Our target is a PIN domain nuclease from a toxin-antitoxin system in Sphingobacteriaceae. The site we care about is made mostly of helices and loops, with a little strand, and it mixes hydrophobic side chains with polar and charged ones.

Here is the target sequence: MNYLLDTHTLIWAISDQEKFSAQVIQAFNDPDNTFFVSTISFWDISLKLSVGKLSIDGMMPDEIPALALKSGFQIISLSSEESATYYKLKITNHKDPFDRMLIWQAIQRNMVFITKDKSIPEYRDAGLKILW

And here is our starting design, a 68-residue helical minibinder: SKRAFNKLPLLYPFIFELVYKEYGPDAFEVIANITEEELREYIELYKEKTGISFTEEEIKEILEAMNQ

Backbone model:
């Protein structure tokens, strides 16, 4: 199964794995699963740190891509097609634009989205699959 | 199983956070030179915290993956 991490899931994998449900931990420990991190999340973290909204135990955002690779995550970038077709995501209210781009990317790539956010399940009507 | 490629997603960042507190970005190189004894100590701490354990075969595969 192919999984895309939301930004908080990535942060918690790095710094606070106690936040994970038993299902999420079980998925991470299954060798048949593949886990992806988007460059959208790297942008999100870098922005939040730059404005004082985030700290990860003194770690700089520069180190996160290498850490993700060493942890066995695959890194995906946002394509021009994904960014240009984002307007087709019909459920638009109350979401951070980083989260909305991640959701769209998960749908377009047929990945299961790993998120604790209770508002994300409303996107299942748009074809989003969710694990938590 | 001969390969534990995807068993690292939680273990590697767990070890990295602990090593990073002392070595900062040099933590990548410190972990690349991890000994089997050191890895087993981290694995015990991980098991105490999460309840997750690894077989002897898995430990050897993890060590090889971390040492490249």
């Amino acid at each position: 199964m192919n999984y895309l991490l939301d930004t908080h899931t990535l942060i918690w994998a790095i710094s606070d794995q106690e936040k994970f449900s038993a299902q999420v931990i079980q998925a991470f420990n299954d060798p048949d699963n593949t886990f992806f991190v988007s460059t959208i999340s790297f942008w999100d973290i870098s922005l939040k740190l730059s404005v004082g909204k985030l700290s990860i135990d003194g770690m700089m955002p520069d180190e996160i891509p290498a850490l993700a690779l060493k942890s066995g995550f695959q890194i995906i970038s946002l394509s021009s097609e994904e960014s240009a077709t984002y307007y087709k995501l019909k459920i638009t209210n109350h979401k951070d634009p980083f989260d909305r781009m991640l959701i769209w990317q998960a749908i377009q790539r047929n990945m299961v989205f790993i998120t604790k956010d209770k508002s994300i399940p409303e996107y299942r009507d748009a074809g989003l699959k969710i694990l938590w | 199983s001969k390969r534990a490629f995807n068993k690292l997603p939680l273990l590697y960042p767990f070890i990295f956070e602990l090593v990073y507190k002392e070595y900062g970005p040099d933590a990548f190189e410190v972990i690349a030179n991890i000994t089997e004894e050191e890895l087993r100590e981290y694995i015990e701490l991980y098991k105490e915290k999460t309840g997750i354990s690894f077989t002897e075969e898995e430990i050897k595969e993890i060590l090889e993956a971390m040492n490249q």

Everything I say about structure and binding comes from computational prediction, with nothing measured.

At the start, the binder's first helix runs across the site, from target Pro31, past Phe28 and Phe73, to Leu67 and Met59. Its second helix lies by target Glu63 and Lys70. Both chains have a Phe28, so I will always say whose I mean. Each variant is made from the best design so far, which I call the current lead, and is compared with it.

We begin with F28L, and the binder is predicted to underperform the current lead. On the second helix, binder Phe28 rests against target Glu63, Ala66, Leu67 and Lys70, whereas leucine only grazes Ala66 and Lys70. Leucine is still hydrophobic, but it seems too small to cover what the ring covers. We keep the phenylalanine.

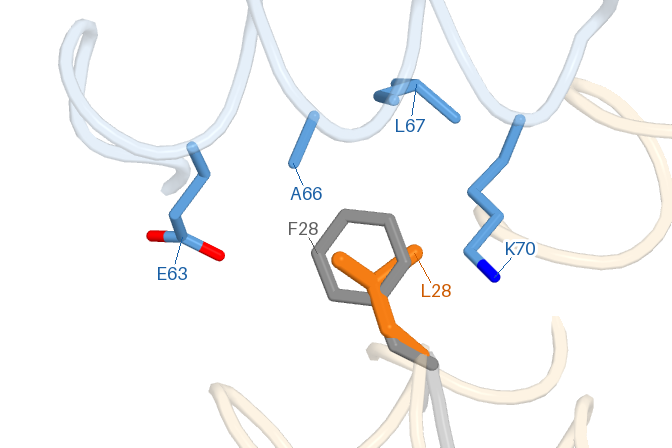
Here is F28L beside target Glu63, Ala66, Leu67 and Lys70, with the old side chain in gray, the new one in orange and target residues in blue. These views use one predicted model apiece and draw its polar contacts as dashes; the text counts only contacts that most of the models share.

Next come F14Q and K49E. Put simply, they are predicted to make this binder stick far less tightly. Binder Phe14 only brushes target Gln17, while Lys49, on the binder's third helix, forms a salt bridge with target Glu18. The variant has no reliable bound position. Facing one glutamate with another could explain that, but so could losing a ring that may support the binder's own fold.

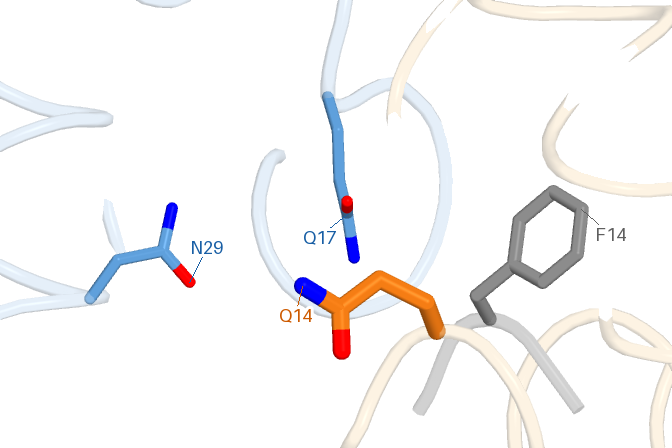
F14Q appears near target Gln17 and Asn29, with the variant laid onto the earlier design's pose.

The F28Y and I52V edits together compromise predicted affinity. Binder Tyr28 hydrogen-bonds to the backbone of target Leu67 and still meets Lys70, but gives up the phenylalanine's broader packing. In a binder loop, Val52 touches target Asn29, where isoleucine touched Ile25. Both edits surrender hydrophobic contact, and either could be responsible.

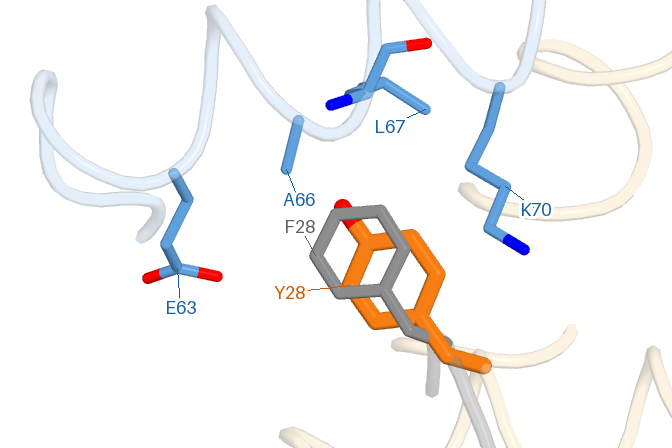
F28Y is shown with target Glu63, Ala66, Leu67 and Lys70.

Swapped into the current lead, L10Y and Y20L severely impair predicted binding. Both sit on the first helix. Binder Leu10 nestles among target Gln17, Phe20, Ile25 and Phe28, and binder Tyr20 lies against target Met59 and hydrogen-bonds to Glu63. The variant cannot be placed with confidence. Perhaps tyrosine crowds the first spot, or leucine lacks the reach and hydroxyl for the second.

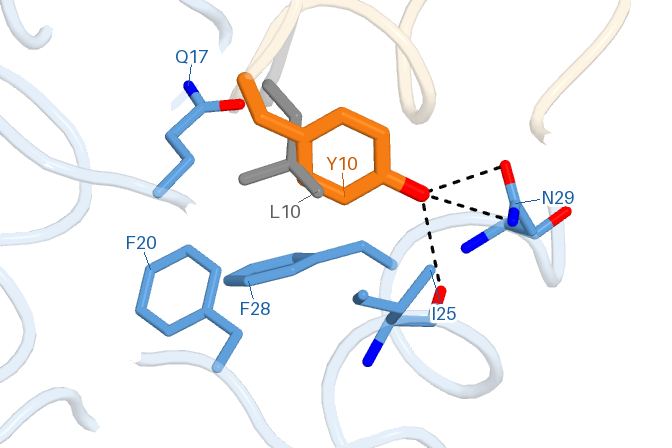
L10Y is shown among target Gln17, Phe20, Ile25, Phe28 and Asn29.

For K7R with L8Q, the computed verdict is essentially no change from the current lead. These first-helix residues only skim the target, Lys7 at target Asn29 and Leu8 at target Lys70 and Ser71. Their replacements touch just as lightly, which probably explains the tolerance. Neither edit is carried forward.

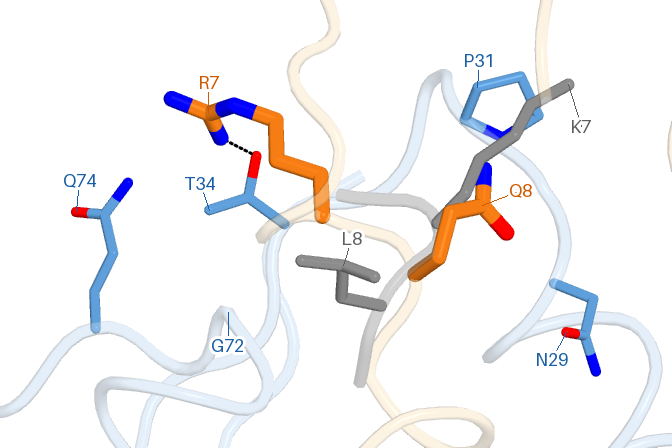
K7R and L8Q appear near target Asn29, Pro31 and Gly72, with the old binder laid onto the new pose.

With Y12Q and F16Y, the modelled interaction suffers. On the first helix, binder Tyr12 spans target Leu67, Lys70 and Ser71, and glutamine keeps only Ser71. Binder Tyr16 preserves the phenylalanine's contacts with target Met59 and Leu67 and adds a hydrogen bond to Glu63. I suspect the lost ring at position 12, though the pair doesn't isolate it. Notice that an extra hydrogen bond is no guarantee of a better design.

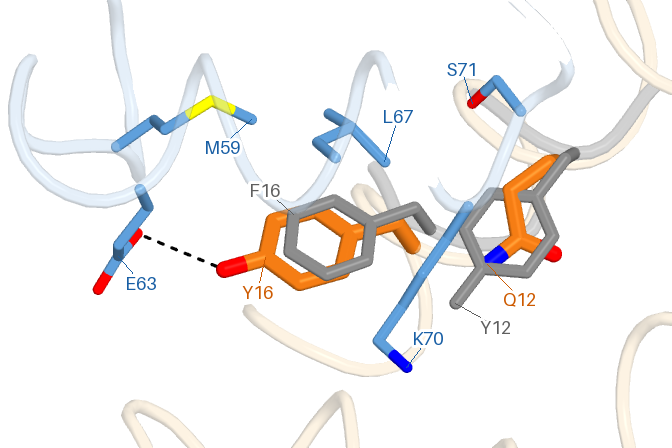
Y12Q and F16Y are shown with target Met59, Glu63, Leu67, Lys70 and Ser71.

Now take L10P alone: the binder is predicted to fall far short of the current lead. Binder Leu10 offers both hydrophobic packing and a backbone hydrogen bond to target Gln17, and with proline no convincing complex emerges. Proline has less reach and can distort a helix, so the damage may involve both side chain and backbone.

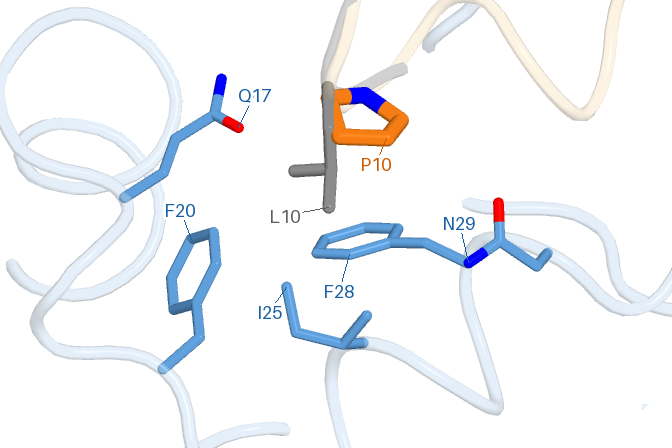
L10P is shown among target Gln17, Phe20, Ile25, Phe28 and Asn29.

F5K and E17R, simply put, make the binder stick more tightly in the prediction. Binder Glu17 sits against target Ser15, close to the like charge of Asp57. Arginine keeps the Ser15 contact, adds a hydrogen bond to its backbone and removes that repulsion. Binder position 5 goes from no steady contact to a light touch on target Ser71, so the charge reversal is the likelier cause, though untested alone. Both edits enter the current lead.

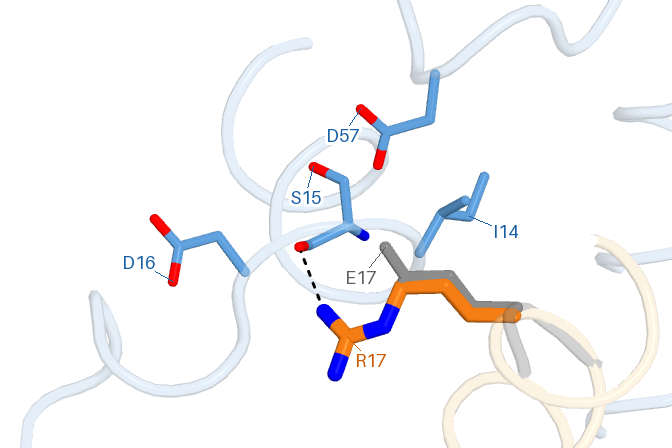
E17R is shown beside target Ile14, Ser15, Asp16 and Asp57.

The F16Y and F28L edits compromise computed affinity. Binder Tyr16 still meets target Met59 and Leu67, but binder Leu28 again hardly reaches the surface, and binder Tyr20 and Pro25 both lose hold of target Glu63. This agrees with what F28L does alone, although the tyrosine may contribute.

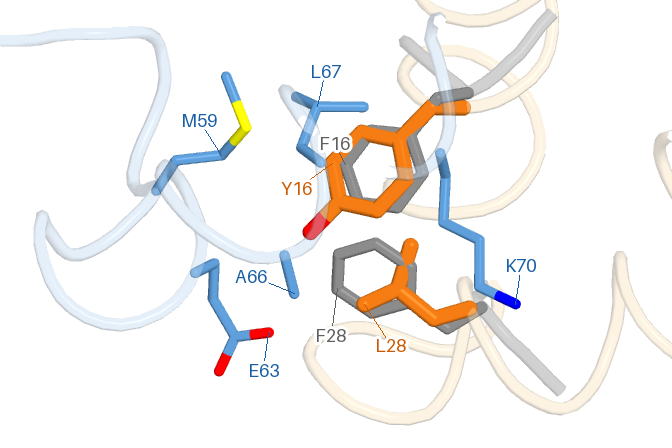
F28L and F16Y are shown with target Met59, Glu63, Ala66, Leu67 and Lys70.

Introduced into the current lead, R3T, P9M and F16M boost predicted binding. Binder Pro9 touches target Phe28 and Phe73; methionine also reaches Phe35, and its backbone hydrogen-bonds to that of target Ser71. Proline lacks an amide hydrogen, so replacing it may help the backbone as well as the packing. Binder Thr3 grazes target Pro31 as arginine did, and binder Met16 keeps target Leu67 but loses Met59. Position 9 looks the likeliest source of the gain, but the edits come together, and all three are carried forward.

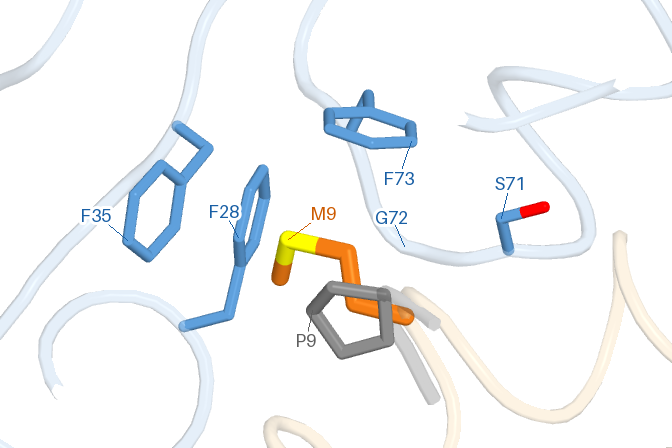
P9M is shown among target Phe28, Phe35, Ser71, Gly72 and Phe73.

For R17T with F28H, the computed verdict is a step back. In the current lead, binder Arg17 holds target Ser15 and also forms a salt bridge with Asp57; threonine trades these for a hydrogen bond to the backbone of target Ile14. Binder His28 hydrogen-bonds to target Glu63 but loses the packing over Glu63, Ala66 and Leu67. The new polar contacts apparently don't repay the losses.

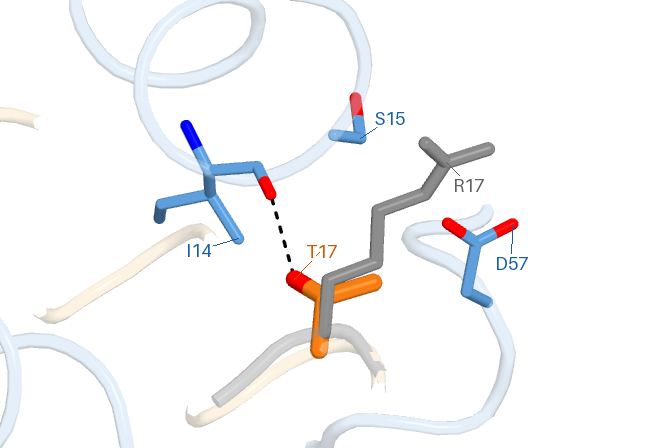
R17T is shown beside target Ile14, Ser15 and Asp57.

With N6K, M9N and P13Y, the modelled interaction suffers badly. In the current lead, binder Asn6 hydrogen-bonds to the target backbone, Met9 lies among the target's phenylalanines, and Pro13 sits against target Ala13. The variant finds no dependable pose. A polar residue among those rings, or a bulky one at position 13, could be to blame, but we cannot separate the three edits.

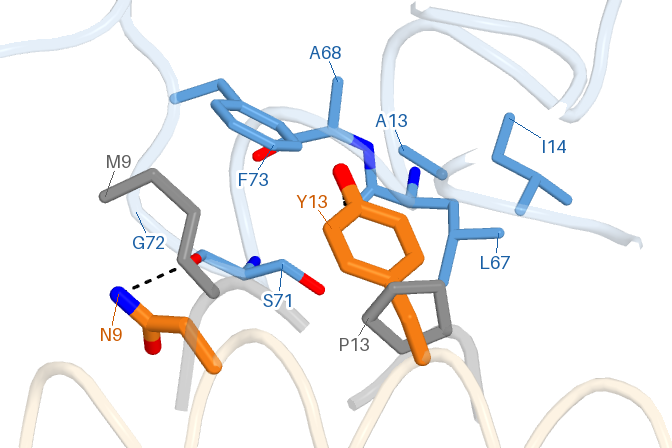
P13Y and M9N are shown with target Ala13, Ile14, Leu67, Ser71 and Phe73.

Assessing L8W, M16F and Y20A, we find the binder is expected to underperform the current lead. Binder Trp8 gains a hydrogen bond to the backbone of target Lys70, and binder Phe16 recovers target Met59. But alanine strips away almost everything binder Tyr20 does at target Gly58, Met59 and Glu63, and binder Arg17 loses its salt bridge. Those losses plausibly outweigh the gains.

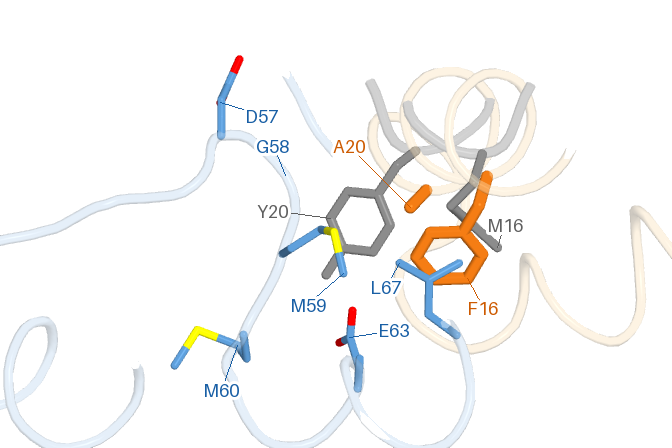
Y20A and M16F are shown with target Asp57, Gly58, Met59, Glu63 and Leu67.

In plain terms, K5T, Y12F and P13V are predicted to loosen the binder's grip greatly. Binder Thr5 makes no steady contact. Binder Phe12 keeps target Ser71 but loses Leu67 and Lys70, while binder Val13 meets target Ile14 in place of Ala13. The backbone bond from binder Met9 to target Ser71 also disappears, suggesting that these modest edits together shift how the helix sits.

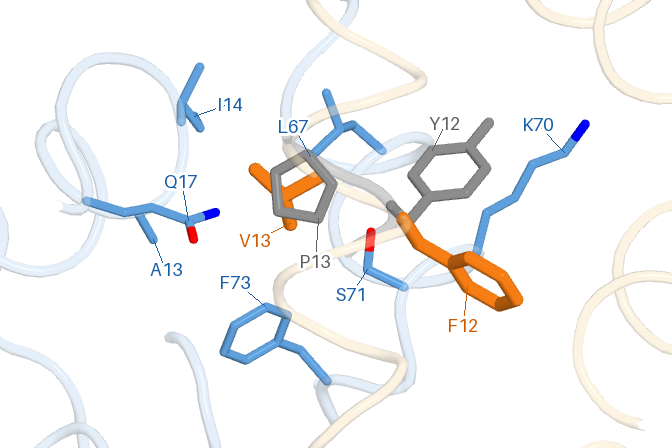
P13V and Y12F are shown with target Ala13, Ile14, Leu67, Lys70 and Ser71.

The M9L edit boosts predicted affinity. Binder Leu9 retains the contacts with target Phe28, Phe35 and Phe73 and the backbone bond to Ser71, and it adds Gly72. Binder Asn6 does lose a hydrogen bond to the backbone of target Phe28. Here a single edit earns the credit, perhaps because branched, less flexible leucine fits this patch more snugly. It joins the current lead.

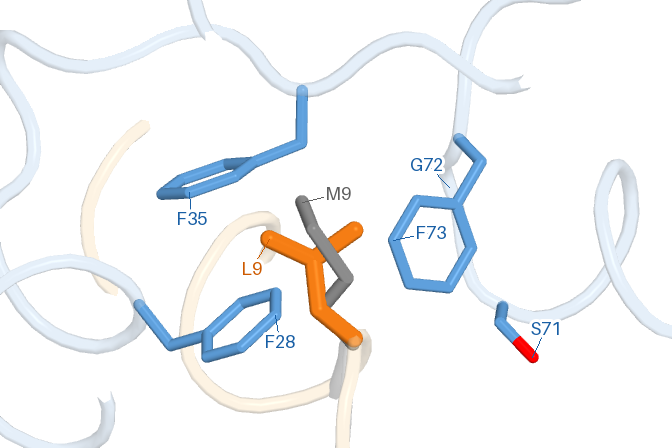
M9L is shown among target Phe28, Phe35, Ser71, Gly72 and Phe73.

Swapped into the current lead, K5R does not appreciably alter modelled binding. Binder Lys5 brushes target Ser71, and arginine extends that faint touch to target Pro31 and Asn33. The charge is the same and no firm contact forms. Lysine stays.

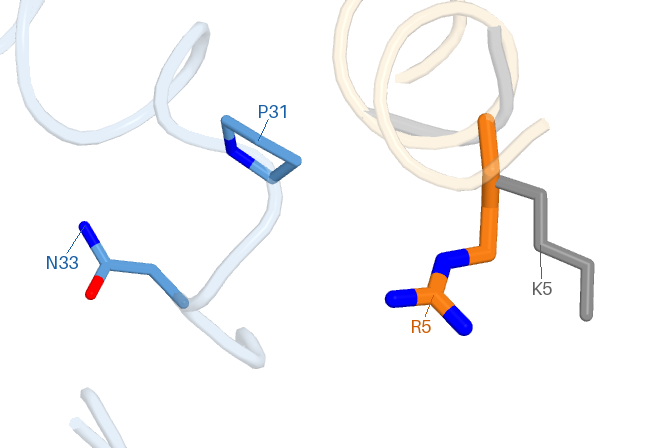
K5R is shown near target Pro31 and Asn33.

For K7S, R17I and F28N, the prediction is a large regression. Binder Ser7 loses only a glancing contact. Binder Ile17, however, gives up target Ser15 and sets a hydrophobic group against Asp57, while binder Asn28 scarcely reaches target Glu63 and leaves Ala66 and Leu67 behind. New contacts elsewhere, including a salt bridge from binder Lys2 to target Asp32, do not appear to compensate.

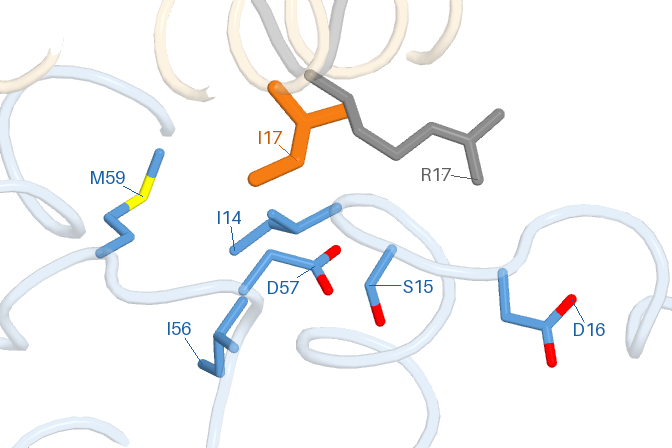
R17I is shown with target Ile14, Ser15, Asp57 and Met59.

With N6R, R17K and Y20R, the computed interaction suffers. Binder Arg6 keeps the hydrogen bond to the backbone of target Asn33 but trades the one to Asp30 for packing. Binder Lys17 holds target Ser15 as arginine does, and binder Arg20 forms a salt bridge with target Glu63. These contacts look reasonable and don't readily explain the result, though binder Leu9 does lose touch with target Phe28.

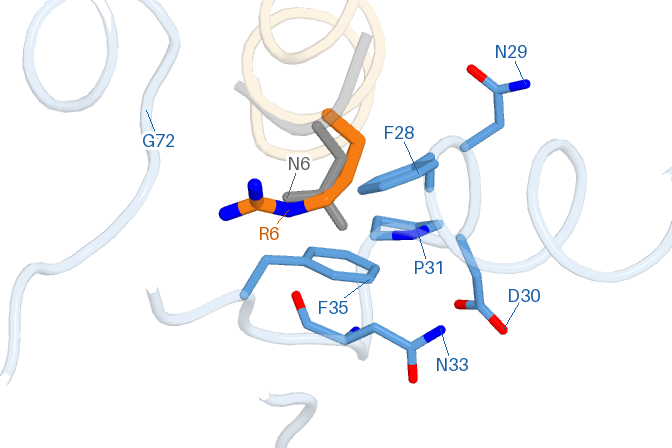
N6R is shown with target Phe28, Asn29, Asp30, Pro31 and Asn33.

Assessed with Y12W, the binder is predicted to underperform the current lead by a wide margin. Tryptophan keeps target Lys70 and Ser71 but loses Leu67, and neighbouring binder Pro13 moves off target Ala13 onto Ser71. The contact changes are modest for so large a drop; my inference is that the bigger ring disturbs the seating of the helix.

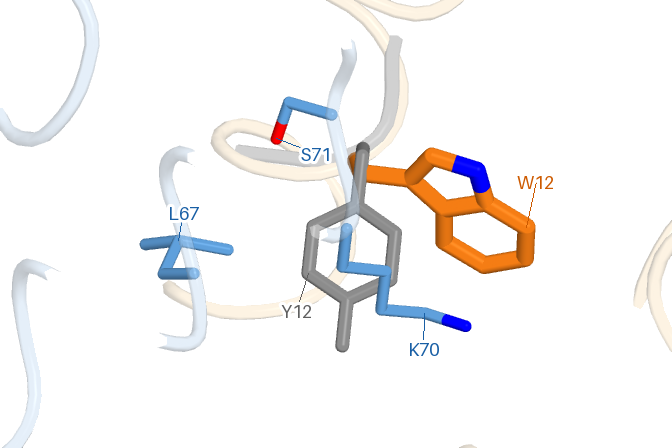
Y12W is shown beside target Leu67, Lys70 and Ser71.

The best design overall is therefore the M9L variant. Relative to the start it carries R3T, F5K, P9L, F16M and E17R, and it is predicted to bind far better, with a confidently modelled interface.

Here is its sequence: SKTAKNKLLLLYPFIMRLVYKEYGPDAFEVIANITEEELREYIELYKEKTGISFTEEEIKEILEAMNQ

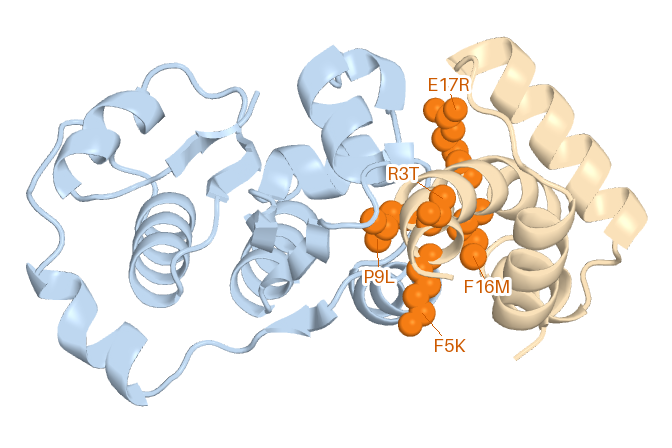
In the whole final complex, the target is pale blue and the binder pale orange, with side chains that differ from the start as orange spheres.

So what does this target want from a binder? The predictions favor a first helix with leucine at position 9, against target Phe28, Phe35 and Phe73, and leucine at 10, against target Gln17, Phe20 and Phe28. They favor tyrosine at 12, across target Leu67, Lys70 and Ser71, and, on the second helix, phenylalanine at 28, over target Glu63, Ala66 and Leu67.

On the less direct evidence of combined edits, they also favor asparagine at 6 for bonding to the target backbone, compact proline at 13, a hydrophobic residue such as methionine at 16, a positive side chain at 17 near target Ser15 and Asp57, and tyrosine at 20 reaching target Glu63. Binder positions 5, 7 and 8 seem more forgiving.

They disfavor proline at 10, tryptophan at 12 and leucine at 28, and probably also polar residues at 9 or 28 and acidic ones facing target Asp57 or Glu18. Above all, they favor keeping well-fitted hydrophobic packing over trading it for an extra hydrogen bond.